Biochemist: The target is the FeoA domain protein from Chloracidobacterium: MKRWLAALRPSSATSATPQTLADVPAGERVRVRRLLDMDGAETLRERGLCETSEVRVIADGDPLVCSVLGVRMTLNRHTAQGILVERLP

The starting nanobody, numbered sequentially along its chain, is: QVQLQESGGGLVQPGGSLRLSCSASGSFRFILLGGWYRQALGKQRELVANIGSGGSTNYIDSVKGRFTISRDNAKNMVYLQMNSLKPEDTAVYFCNAVVLYPDSDWDYEKYWGQGTQVTVSS

Predicted structure:
């Protein structure tokens, strides 16, 4: 029974480890899956950083620099820790 | 459900050290984001430090160089090593954890501990 249910689950979802944006190395592309409930989340959505957005990390330091919809954004690390992402191939 | 249990608070002289521990137990996949907040008497709760699932850390400026957040994923523990303590560090310290539900990549919930008092004598 459990083996059969495991076979039905998409392998990418089973093998993937969700990360925060702050955990993504520079040069990598990610897709935003959740904005954790935090101060400023609505402002991020208004700037185009919302669920399903593709993001490329430009600099992974403090601050984090990323590209969203072709626009560079600077995020402090606390904010980047509030953005749950999926790595893109 | 998930429970957070804090330990390690207490009374300490200025310049001293304390290590806070937070144990997460219950039904969850893992801790996505672990953190420590503090609330001094008459003030709002403020972030002290966060640590992500990949080990990324963040600190407020007033504790940089003195406090170190760390985690042990196998034990579901989050730690705050507090060195060079000052009277202004006196507060109730709260563990916060954002955890993923079992068998979910994207469903999460936030939990708070009950707090542990840290008092630095002046």
């Amino acid at each position: 029974m459990k083996r059969w249910l495991a076979a039905l689950r998409p392998s990418s979802a089973t093998s993937a480890t969700p990360q925060t944006l702050a955990d993504v190395p520079a040069g990598e592309r990610v897709r935003v899956r959740r904005l954790l409930d935090m101060d400023g989340a609505e402002t991020l959505r208004e700037r185009g950083l919302c669920e399903t957005s593709e993001v490329r990390v430009i600099a992974d330091g403090d601050p984090l620099v990323c590209s969203v919809l072709g626009v560079r954004m600077t995020l402090n690390r606390h904010t980047a820790q509030g953005i749950l992402v999926e790595r893109l191939p | 459900q998930v429970q957070l249990q804090e330990s390690g608070g207490g009374l300490v002289q200025p310049g001293g050290s304390l290590r806070l521990s937070c144990s997460a137990s219950g039904s969850f996949r893992f801790i996505l984001l672990g953190g420590w907040y503090r609330q001094a008497l008459g003030k709002q709760r403020e972030l002290v430090a966060n640590i992500g699932s990949g080990g990324s850390t963040n600190y407020i400026d007033s504790v940089k160089g003195r406090f170190t957040i760390s985690r042990d994923n196998a034990k579901n523990m989050v730690y705050l090593q507090m060195n060079s303590l000052k009277p202004e560090d006196t507060a109730v310290y709260f563990c916060n954890a954002v955890v993923l539900y079992p068998d979910s990549d994207w469903d999460y919930e936030k939990y708070w501990g009950q707090g542990t008092q840290v008092t630095v004598s002046s």

Structural biologist: Every structure and binding outcome here is a computed prediction, not an experimental measurement.

Biochemist: The first round changes the binder's L to W at position 33 in CDR1 and Y to P at 108 in CDR3. What happens?

Structural biologist: The variant scores below the starting design, which remains the reference. Originally, L33 touches the target's Q81, while Y108 lies against target R34 and L36 and hydrogen-bonds to the D37 backbone. The variant cannot be placed reliably, so its contacts offer no explanation.

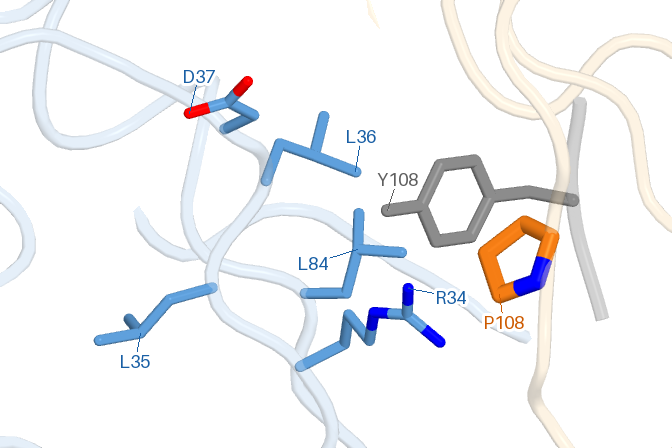
Y to P at 108 near target R34, L36 and D37, with the old side chain gray, the new one orange and target residues blue. The close-ups each come from a single predicted structure, whose polar contacts are dashed; the text counts only contacts that most of the models share.

Biochemist: Next, in CDR2, come N to Q at 50, G to Y at 54 and N to S at 58?

Structural biologist: This is a far better predicted binder and becomes the reference. Where N50 only grazed the target's Q81, the longer Q50 hydrogen-bonds to it, as do the binder's S58 and S56. Y54 adds a ring against target T17, Q19 and D23, plus a hydrogen bond to the T17 backbone. Both patches plausibly help, though the credit cannot be divided.

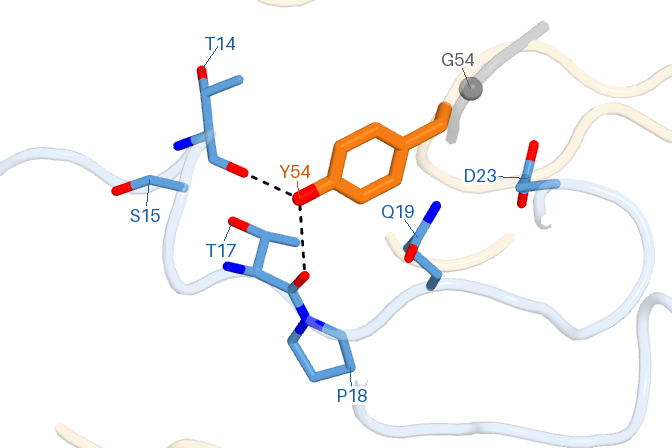
G to Y at 54, beside target T17, Q19 and D23.

Biochemist: What about L to P at 100 and Y to F at 108, in CDR3?

Structural biologist: The calculation favors the pair, and both carry forward. P100 gives up leucine's contact with the target's P18, but F108 touches target L84 as well as L36. A ring without a hydroxyl may suit those leucines, although neither substitution is isolated.

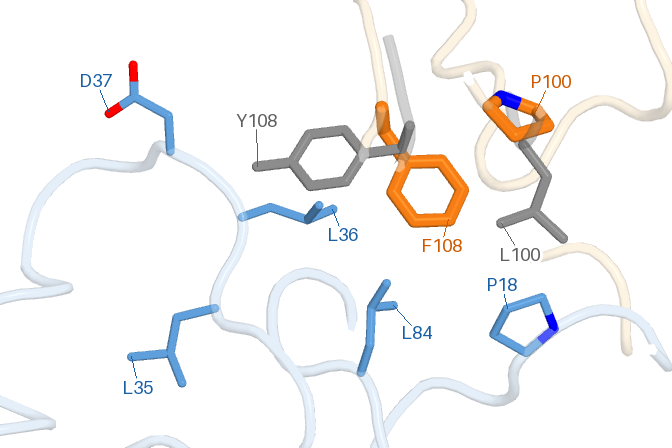
Y to F at 108 and L to P at 100, with target P18, L36 and L84.

Biochemist: And S to N at 58 with W to F at 106?

Structural biologist: That scores far below the reference. N58 still touches the target's R77 and H78 but lacks serine's hydrogen bond to Q81. In CDR3, F106 keeps target R33 and L84 but loses P18, which the larger tryptophan reaches. Either loss could matter.

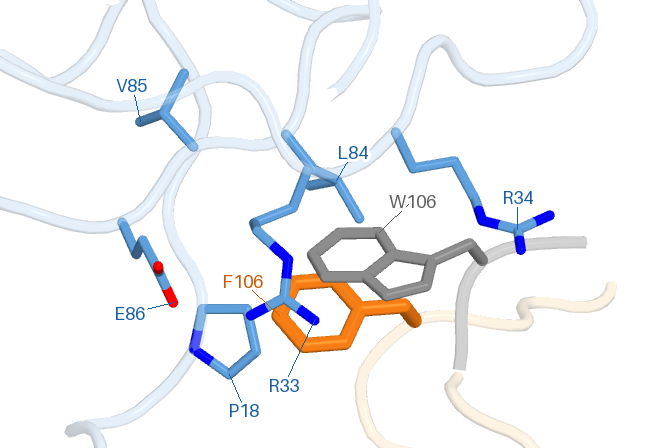
W to F at 106, near target P18, R33 and L84.

Biochemist: How does T to E at 57 fare, in CDR2?

Structural biologist: Predicted binding is essentially unchanged, so threonine stays. Both residues hydrogen-bond to the target's R77 through their backbone, which probably explains why the side chain matters little.

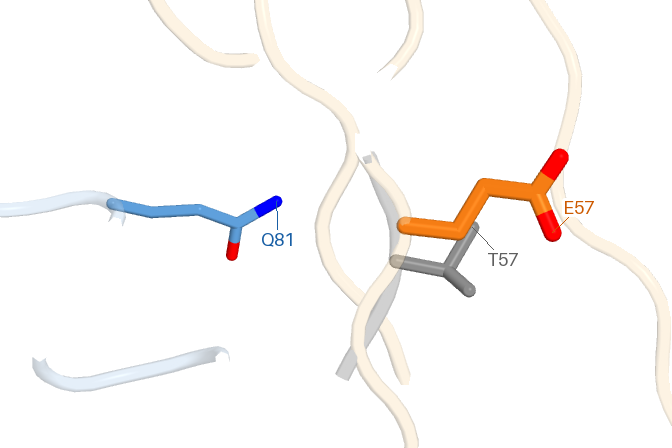
T to E at 57, with target Q81.

Biochemist: Then S to K at 56, S to M at 58 and D to T at 107?

Structural biologist: Together they are expected to reduce affinity sharply. K56 loses serine's hydrogen bonds to the target's D23 and brings positive charge near target R77. M58 cannot supply the hydroxyl bond to target Q81, and in CDR3, T107 forfeits the salt bridge with target R34.

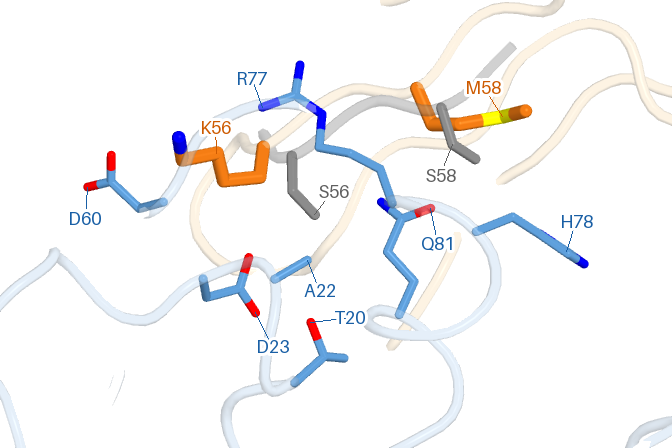
S to K at 56 and S to M at 58, among target D23, R77, H78 and Q81.

Biochemist: What follows from Y to H at 54, W to Q at 106 and K to R at 110?

Structural biologist: The combination is computed to be unfavorable. H54 preserves tyrosine's contacts and adds others. However, Q106 leaves the target's P18, R33 and L84, touching its W4 instead, and R110 in CDR3 drops lysine's hydrogen bond to the target's D37 backbone. I suspect those losses more than the histidine.

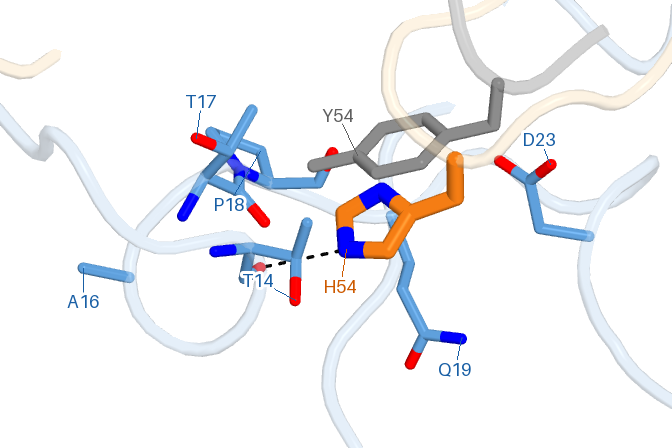
Y to H at 54, near target T14, T17, P18, Q19 and D23.

Biochemist: Suppose we take Q to N at 50 and W to Y at 106?

Structural biologist: We get a poorer predicted binder. The shorter N50 loses its hydrogen bonds to the target's Q81. Y106 still covers target P18, R33 and L84, but its backbone no longer bonds to R34.

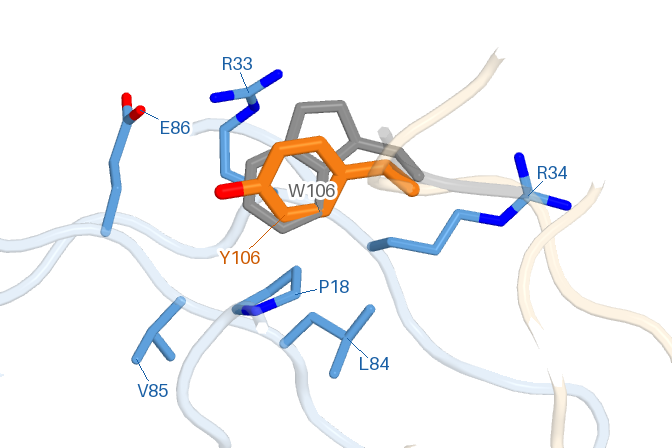
W to Y at 106, with target P18, R33, R34 and L84.

Biochemist: And Q to S at 50 with W to G at 106?

Structural biologist: The calculation disfavors them. S50 keeps the hydrogen bonds to the target's Q81, though not glutamine's snug contact. G106 retains the backbone bond to target R34 but has no side chain to cover P18, R33 and L84, so that bond alone seems insufficient.

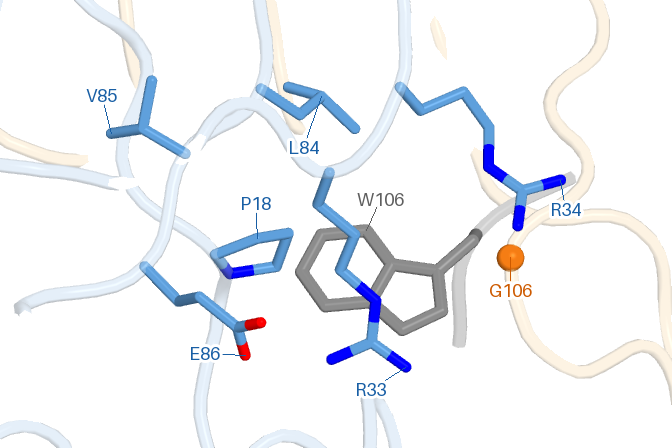
W to G at 106, beside target P18, R33, R34 and L84.

Biochemist: How about S to N at 58 with D to N at 107?

Structural biologist: Expected affinity falls steeply. N58 again lacks the bond to the target's Q81, and neutral N107 turns the salt bridge with target R34 into an ordinary hydrogen bond. Both rounds restoring N58 fare much worse, which suggests serine matters, but each includes another substitution.

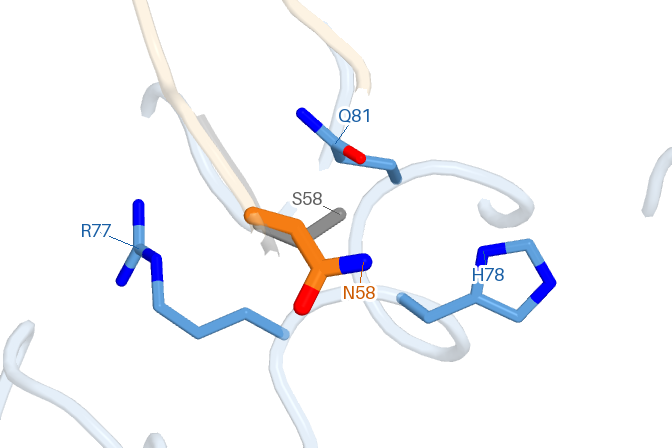
S to N at 58, near target R77, H78 and Q81.

Biochemist: What does F to E at 108 do?

Structural biologist: It is computed to be strongly unfavorable. Glutamate gains a salt bridge with the target's R34 and still touches L36, but loses L84. The binder shifts, and its W106 comes away from target P18, R33 and L84. Apparently the new charge pair cannot replace a ring that helps seat CDR3.

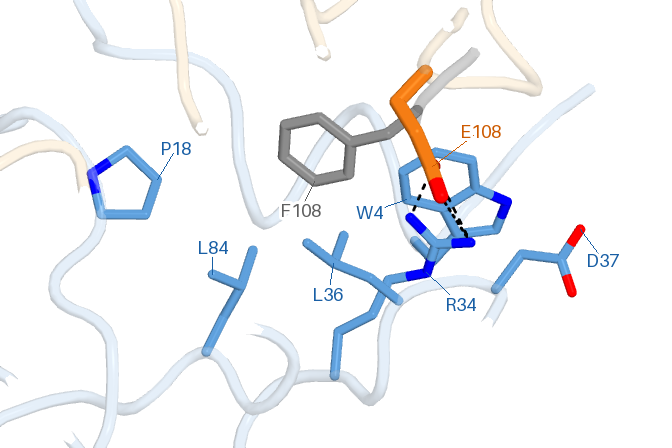
F to E at 108, with target R34, L36 and L84.

Biochemist: Next are Y to T at 54, S to G at 58 and F to Y at 108?

Structural biologist: This variant is a much poorer predicted binder. T54 hydrogen-bonds to the target's D23 but misses T17 and Q19, while G58 makes only faint contact with target R77, H78 and Q81. Y108 trades target L84 for R34 and a bond to the D37 backbone. The additions seemingly fail to offset the losses.

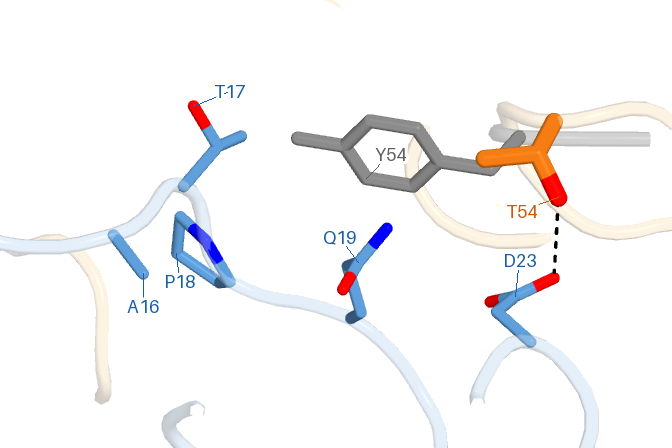
Y to T at 54, near target T17, Q19 and D23.

Biochemist: And L to N at 32, in CDR1, with Y to R at 54?

Structural biologist: They score far below the reference. The pair removes a leucine touching the target's L84 and the ring lying along target T17, Q19 and D23. No dependable binding arrangement emerges, so the cause remains uncertain.

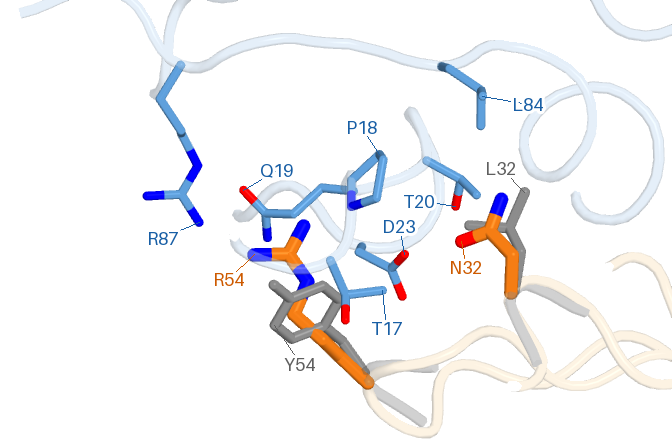
Y to R at 54 and L to N at 32, overlaid on the reference pose near target T17, Q19, D23 and L84.

Biochemist: What of F to E at 30, in CDR1, with W to Y at 106 and F to Y at 108?

Structural biologist: These are expected to reduce affinity. E30 gains a hydrogen bond to the target's T17 but loses P18. Y106 leaves target P18 and L84, and Y108 also leaves L84 while bonding to the D37 backbone. Giving up nonpolar contact is a plausible cause.

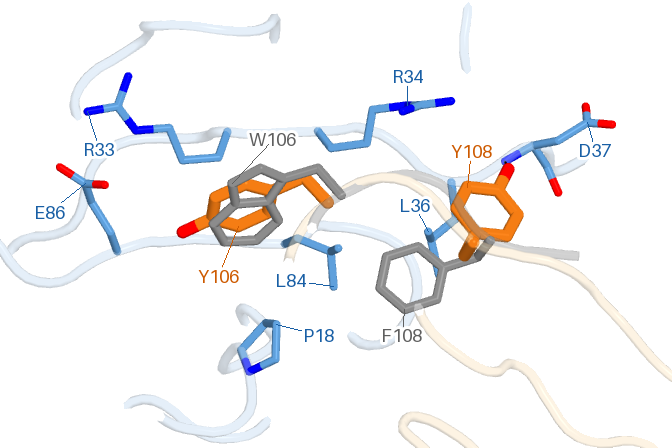
W to Y at 106 and F to Y at 108, with target P18, R33, L36, D37 and L84.

Biochemist: How do Q to T at 50 and W to D at 106 compare?

Structural biologist: They are disfavored by the calculation. T50 keeps a side-chain hydrogen bond to the target's Q81 but loses its other contacts there, and the binder's S58 switches its bond from Q81 to the target's H78 backbone. D106 forms a salt bridge with target R33 but abandons P18 and L84.

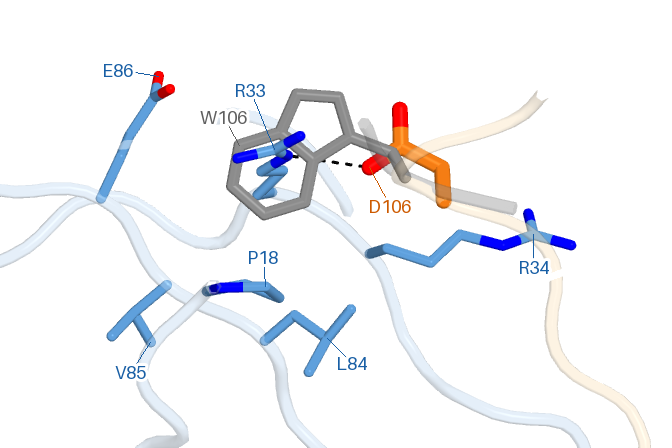
W to D at 106, near target P18, R33, R34 and L84.

Biochemist: And G to S at 52, in CDR2?

Structural biologist: That is expected to enhance affinity, and it becomes the reference. Glycine only brushes the target's Q81, whereas serine hydrogen-bonds to target D23. Its small hydroxyl probably supplies the carboxylate with another partner without crowding the loop.

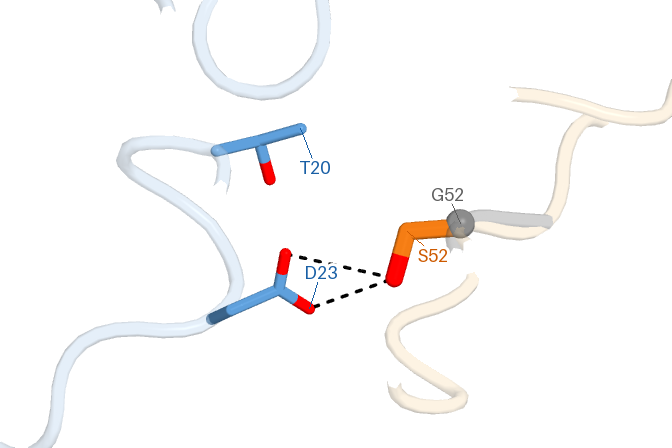
G to S at 52, with target T20 and D23.

Biochemist: Which design comes out best overall?

Structural biologist: That one, a far better predicted binder than the start, with a confidently modelled interface. It carries Q50, S52, Y54, S58, P100 and F108: QVQLQESGGGLVQPGGSLRLSCSASGSFRFILLGGWYRQALGKQRELVAQISSYGSTSYIDSVKGRFTISRDNAKNMVYLQMNSLKPEDTAVYFCNAVVPYPDSDWDFEKYWGQGTQVTVSS

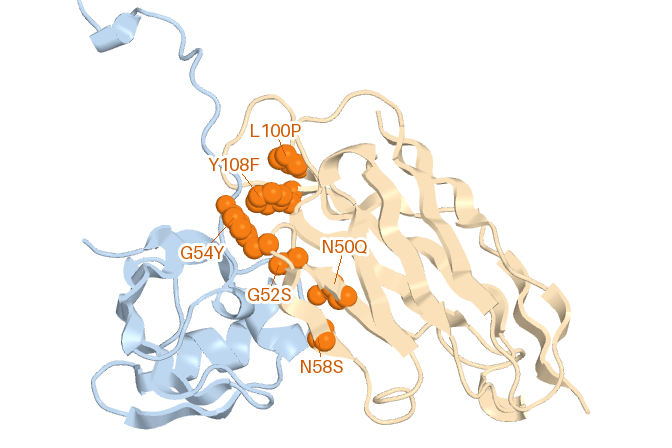
The final complex, with the target pale blue, the binder pale orange and side chains differing from the start as orange spheres.

Biochemist: So what does this target want from a binder?

Structural biologist: The predictions favor neutral hydrogen-bonding side chains in CDR2: glutamine at 50 and serines at 52, 56 and 58, serving the target's D23 and Q81. They also favor a ring at 54 along target T17 and Q19, while 57 tolerates either threonine or glutamate.

In CDR3, they favor tryptophan at 106 across target P18, R33 and L84, aspartate at 107 against R34, and phenylalanine at 108 over L36 and L84. The binder's F30 and L32 border this surface, and its K110 bonds to the target's D37 backbone.

They argue against positive charge at 56, losing the hydroxyl at 58 or the charge at 107, and trading the CDR3 rings for small or charged residues, even for a new salt bridge. Only the substitutions at 52, 57 and 108 appear alone, so the other preferences are inferred from combinations.